The binder covers a surface of elongation factor P lysine hydroxylase from Haemophilus influenzae that is made of a strongly charged helical segment, an adjoining loop rich in aromatic residues, and parts of neighboring helices. No binding has been measured here, and every structure and effect is a prediction.

Target sequence: MEHKLEDIIAIFNQCFEEEYNTRLVKGGDEPIYLPANDEVPYNAIYFARGFYSSALHEIAHWLVAGKERRKLEDFGYWYEPDGRSEERQRDFEKVEVKPQALEWILATAAGFRYFASADNLNGNPGDTQPFKQAVYEQVKIYAEKGLPKRAETLRKALVAFYSTEDDINLAKFDVTCI

Starting minibinder, 63 residues: QDPYLIIFERFFKNPNLFLKFFEVMGIPVDDGALEVWRRFIETGELPEKIAKAIEKLDEPDND

In silico complex, binder last:
């Protein structure tokens, strides 16, 4: 099935506009999350560059973010345009495991290919295999113990729209392909 | 070290976002708040109360 931006936007907004006053919006070159304010009375997740994968990535970070964090402006959640040192790369990886596990689960629910986003575009990322394995281990935890409530709501909506399997089937999660 | 401090370092370079964080977490926004921010920018250090408030930002929803 073709993965259209208008579809992921409509699905997200249908799930979350009323209960969470939150909309997914196509943004410019950089992602940003903006809490509601006097000029724009809804919370807005702006994903960058019009990619379906970018939309899923920003959604996944929003799904991990708790109530208090969602009250704060965020310049692309965990976006780092400059290269990272190896130490900062390890810290980045620690906080990316849960969001990227959700991103992978949601991508699978949409029938869309997931790739791990641990690469350091302007620096030396080091060995990414431990990060990919950690993301897979987190997928197993979510499969066993359940997803956060918002994530499960969106997963079921994606399954319904794309006619995919309504279960987190670990056979579909191959760490060598991400 | 708390890996979430590295994430919030970027946000807290803007003093308005730092003060908004105080408001969101119910921490009084008083004359000392900008001094806490200035010391953080200069040294990377935060009082224990503020560091604990940052940890609460990453708590999942109550359900």
């Amino acid at each position: 099935m073709e993965h259209k931006l208008e579809d992921i936007i409509a699905i997200f907004n249908q799930c979350f506009e009323e209960e969470y006053n939150t909309r997914l919006v196509k943004g410019g070159d950089e992602p940003i999350y903006l809490p509601a304010n006097d000029e724009v009375p809804y919370n807005a997740i702006y994903f960058a560059r019009g990619f379906y994968s970018s939309a899923l990535h920003e959604i996944a970070h929003w799904l991990v973010a708790g109530k208090e964090r969602r009250k704060l402006e965020d310049f692309g959640y965990w976006y780092e345009p400059d290269g990272r040192s190896e130490e900062r790369q390890r810290d980045f990886e620690k906080v990316e495991v849960k969001p990227q596990a959700l991103e992978w689960i949601l991508a699978t629910a949409a029938g869309f290919r997931y790739f791990a986003s641990a690469d350091n575009l302007n620096g030396n990322p080091g060995d990414t295999q431990p990060f990919k394995q950690a993301v897979y281990e987190q997928v197993k935890i979510y499969a066993e113990k359940g997803l956060p409530k918002r994530a499960e709501t969106l997963r079921k909506a994606l399954v319904a729209f794309y006619s995919t399997e309504d279960d987190i089937n670990l056979a579909k999660f191959d760490v060598t392909c991400i | 070290q708390d890996p979430y401090l590295i994430i919030f370092e970027r946000f807290f370079k803007n003093p308005n976002l730092f003060l908004k964080f105080f408001e969101v977490m119910g921490i009084p926004v008083d004359d000392g708040a900008l001094e806490v921010w200035r010391r953080f920018i200069e040294t990377g250090e935060l009082p224990e109360k503020i560091a604990k408030a940052i940890e609460k930002l990453d708590e999942p929803d109550n359900d």

At the start, binder helix 1 lies against target residues including D74, W78, D91 and V95. Helix 2 gathers around target L72, helix 4 meets target E68, R69 and L72, and the acidic tail reaches target K67, R70 and R150. Each step introduces mutations into the template, meaning the best binder so far, and is compared with it.

Step 1, I7V+R10F+D58V, is predicted to bind more weakly. In the template, I7 rests on target W78 and V95, R10 hydrogen bonds to the backbone of target F75 and Y79, and D58 forms a salt bridge with target R69. The new side chains cannot make those polar interactions, but the variant cannot be placed reliably, and no single mutation can be blamed.

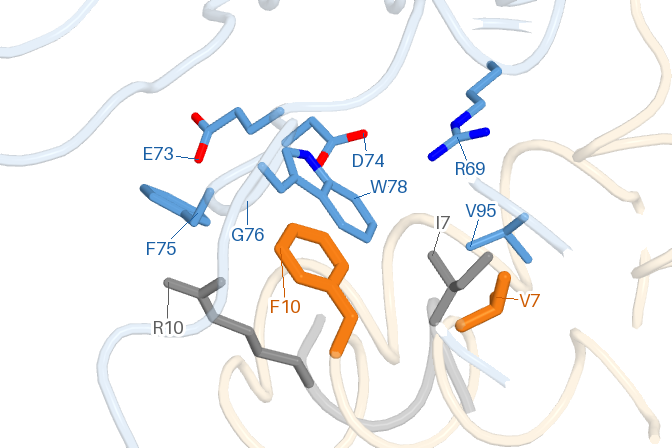
R10F and I7V near target F75, W78 and V95, with old side chains gray, new ones orange and target residues blue. In every panel, a dashed line is a polar contact in that particular model; a bond that most other predictions lack is treated as absent in the text.

Step 2, I6V, leaves predicted binding about the same, and the template stays. I6 touches target R88 and D91, whereas V6 touches target W78, D91 and V95. Binder Q1 gains a hydrogen bond to target E87 while binder K20 leaves target L72, so gains and losses may cancel.

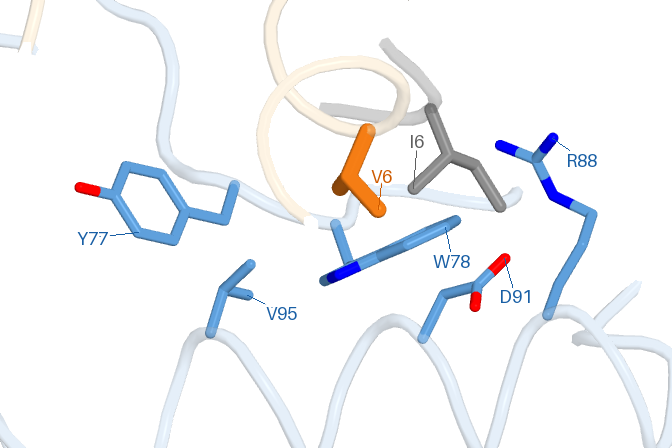
I6V with target W78, R88, D91 and V95.

In step 3, F8M is predicted to bind more tightly and becomes the template. F8 lies against target R69, but the more flexible M8 has no lasting target contact. Binder L17 gains target L72, and binder E9 loses its salt bridge to target R88. The benefit may be indirect, since these contacts do not clearly explain it.

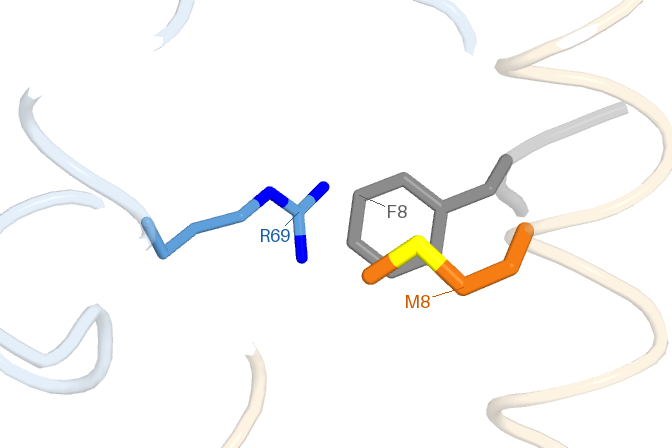
F8M beside target R69.

Step 4 combines D2S+I7Y+M8F, with essentially unchanged predicted binding, and is not kept. Position 2 stays off the target. Where I7 touches target V95, the larger Y7 also reaches target H61, R69 and G76 and hydrogen bonds to target E96 and the V95 backbone. F8 returns to target R69. However, the binder shifts and its F11 and L17 leave target L72, which may offset the new contacts.

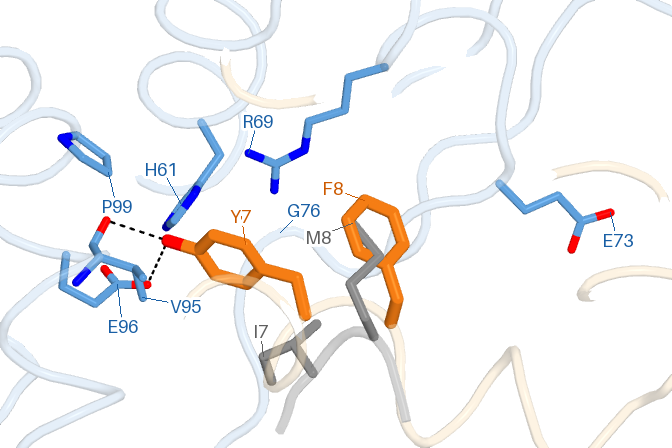
I7Y and M8F near target H61, R69, V95 and E96, with the old binder superimposed on the new pose.

With L17F+D58Y in step 5, the design is predicted to bind more tightly, and both mutations are carried forward. F17 keeps leucine's contact with target L72 and extends to target E73. Y58 replaces the salt bridge to target R69 with packing, plausibly because an aromatic ring offers arginine a broad face to lie on. Binder F11 also gains target F75, and binder N62 makes a backbone hydrogen bond with target K149. This step alone cannot divide the credit.

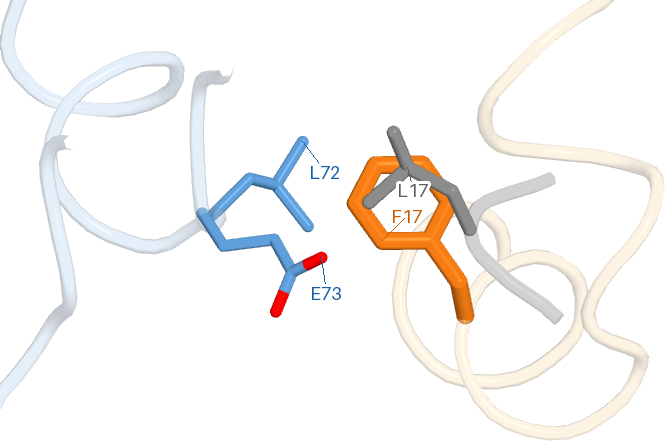
L17F with target L72 and E73.

Step 6, I7V on its own, is predicted to bind much more weakly and is dropped. I7 contacts target Y77 in this template, while the variant has no dependable binding position. Valine is only one carbon smaller, which suggests that reach matters here.

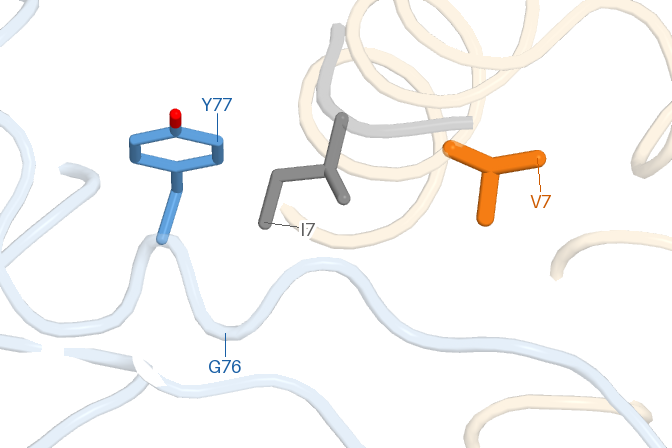
I7V near target G76 and Y77.

For step 7, I6E+I7Y+L34E, the prediction is weaker binding, so the template holds. Unlike I6, which now has no stable target partner, E6 forms a salt bridge with target R88, but it also approaches the like charge of target D91. Y7 trades target Y77 for packing on target W78 and hydrogen bonds to target D74 and the F75 backbone. Position 34 stays off the interface. Repulsion or the loss of a helix 3 leucine could outweigh the added bonds.

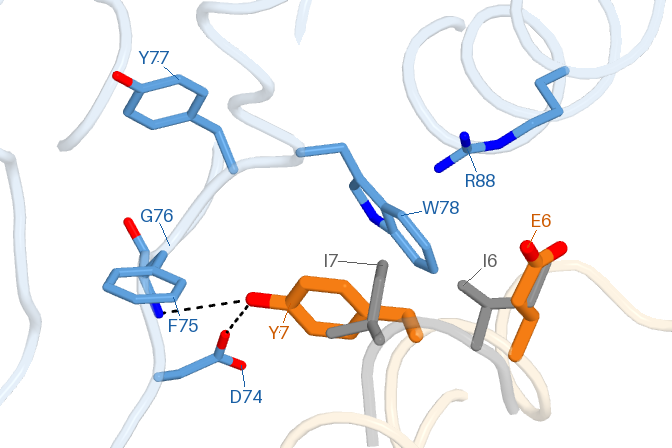
I7Y and I6E with target D74, F75, W78 and R88.

Step 8 makes the reversion Y58D, which is predicted to bind far more weakly. The ring's contact with target R69 disappears, and aspartate does not recover its earlier salt bridge. The binder moves, taking Y4, I7 and F11 away from target V95, Y77 and F75, respectively. Y58 is retained, and this isolated change implies that it helps position the whole binder and contributes to the gain in step 5.

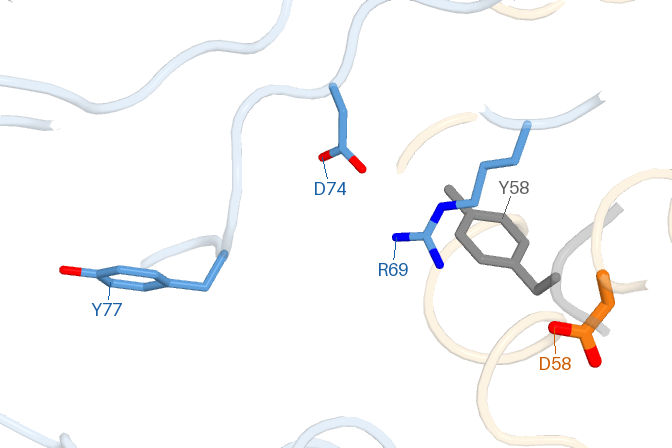
Y58D with target R69, D74 and Y77.

Q1E+P3W+D63W, step 9, is predicted to bind more weakly and is set aside. E1 loses a glancing contact with target D91, and W3 adds target K94 to proline's partners, target D91 and V95. D63 hydrogen bonds to target Y20 and forms salt bridges with target R70 and R150, whereas W63 simply leans on target K145. That loss may contribute, although the mutations are not separated.

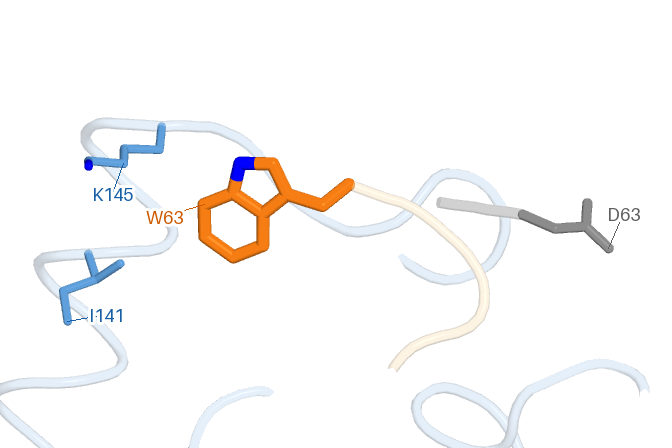
D63W near target I141 and K145, with the old binder superimposed on the new pose.

Step 10 introduces E59Q+D61L, and much weaker binding is predicted, leaving the template in place. Position 59, previously free, now grazes target V64. D61 hydrogen bonds to the backbone of target K67, but L61 settles on target V64, A65 and G66, with a backbone bond to V64. The binder shifts and loses its contacts from I7 to target Y77 and L57 to target L72, so relocating the tail may disturb distant packing.

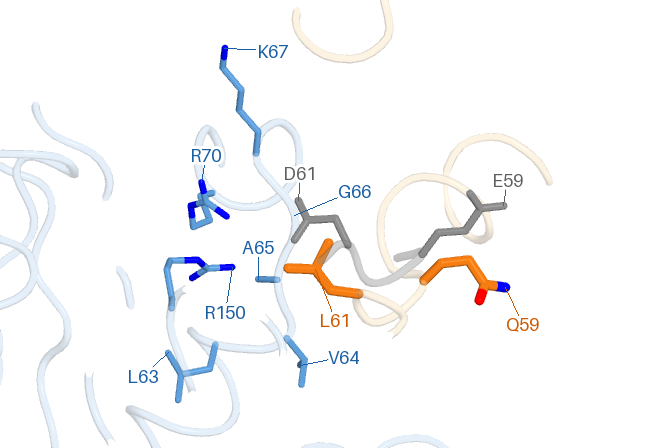
D61L and E59Q with target V64, A65, G66 and K67.

The step 11 variant, I6E+N62V, is predicted to bind far more weakly and is discarded. In the template, I6 has no stable target contact and N62 bonds backbone to backbone with target K149. No trustworthy complex emerges for the variant. Branched valine might distort the tail, or glutamate might be repelled by target D91, but the cause is unresolved.

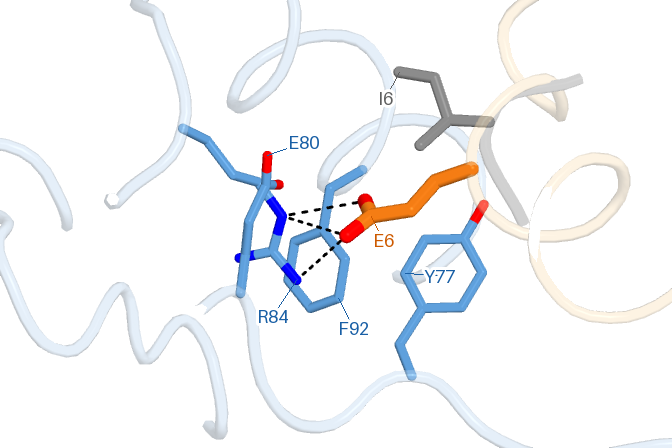
I6E near target Y77, E80, R84 and F92, with the old binder superimposed on the new pose.

In step 12, D63L is predicted to bind about as tightly as the template, which keeps D63. Leucine gives up the polar network with target Y20, R70 and R150 and rests on target P148. Binder R10 and F11 both gain target Y79, perhaps in compensation. The D63 salt bridges thus appear dispensable, and their loss alone is unlikely to explain step 9.

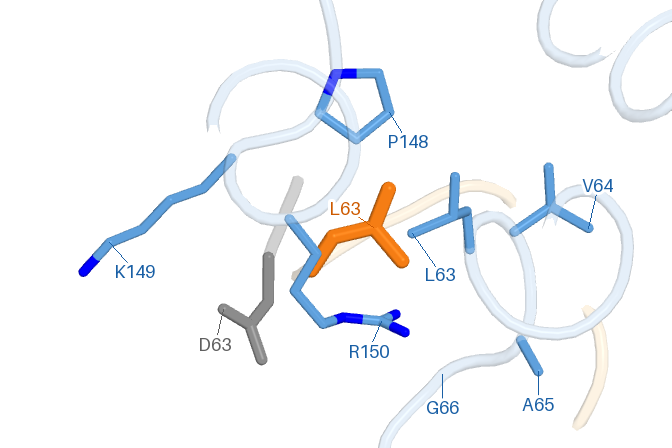
D63L with target P148, K149 and R150.

Step 13, I6T+L46F+I54V, is predicted to bind more tightly and supplies the new template. None of these positions holds a steady contact with the target before or after, so the interface offers no explanation. An effect on the binder's own packing is possible, but cannot be assigned to one mutation.

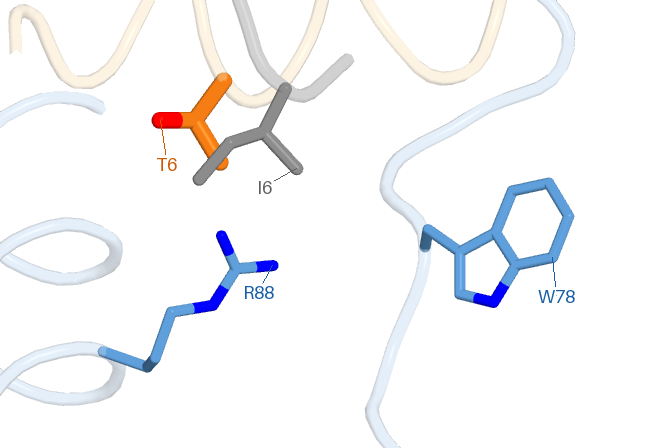
I6T near target W78 and R88.

With I7V+P15K+V36I, step 14 is predicted to bind more weakly and is not adopted. I7 touches target Y77 and V95, while V7 touches target W78 and V95, and binder P3 loses target D91 and V95. Positions 15 and 36 remain off the interface. The result agrees with step 6 in pointing to valine at position 7, though the other mutations may contribute.

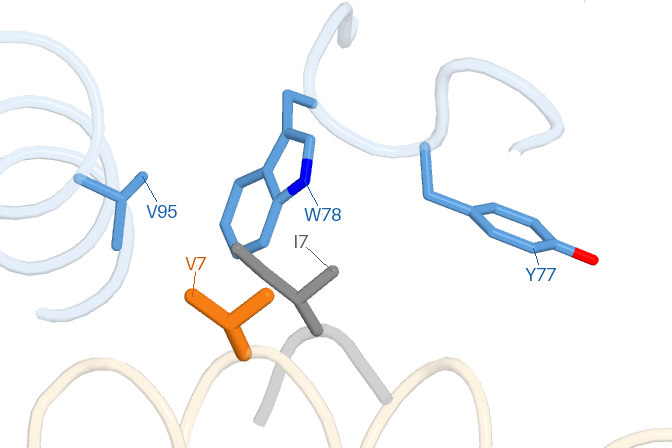
I7V with target Y77, W78 and V95.

Step 15 applies M8F+V29L+Y58D, giving a design that is predicted to bind much more weakly and is rejected. M8 and V29 have no stable target partners, whereas Y58 both packs against and hydrogen bonds to target R69. The variant's placement is too uncertain to interpret, but step 8 makes loss of the tyrosine a likely contributor.

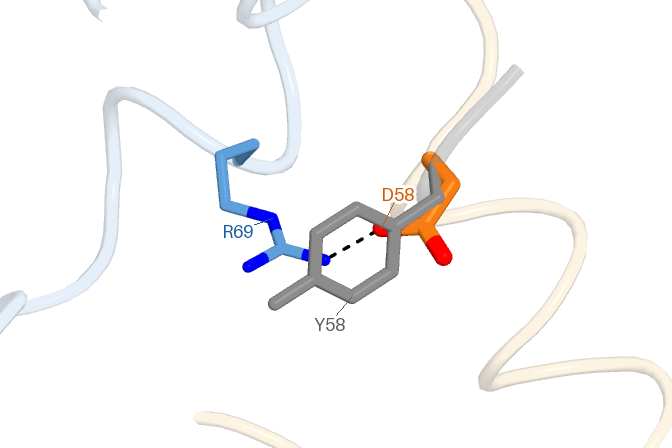
Y58D beside target R69.

The best design is that of step 13, which carries I6T+F8M+L17F+L46F+I54V+D58Y. It is predicted to bind far more tightly than the starting binder, with moderate confidence in the modelled interface.

Final sequence: QDPYLTIMERFFKNPNFFLKFFEVMGIPVDDGALEVWRRFIETGEFPEKIAKAVEKLYEPDND

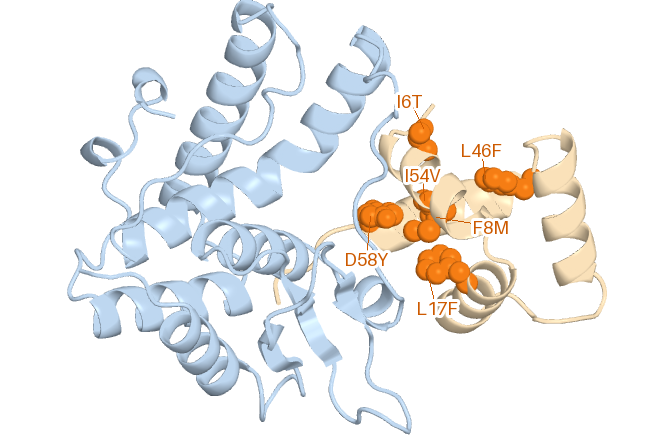
The final complex, with the target pale blue, the binder pale orange and side chains that differ from the start shown as orange spheres.

The predictions favor a binder that packs hydrophobic and aromatic side chains against this surface, even where it is charged. The clearest preferences are tyrosine at binder position 58, against target R69, and isoleucine at position 7, against target Y77 and V95. Around them, binder P3 and Y4 cover target V95, binder F11 meets target D74 and F75, and binder F17, K20, V24 and L57 surround target L72, although none of these is tested alone. Methionine is favored over phenylalanine at position 8, despite lacking a steady contact.

In the tail, the predictions favor keeping polar D61 and N62, which bond to the backbone of target K67 and K149, though the evidence comes from combined mutations. Position 63 accepts aspartate or leucine. The changes to avoid are valine at 7 and aspartate at 58 and, less certainly, glutamate at 6 and hydrophobic side chains at 61 or 62.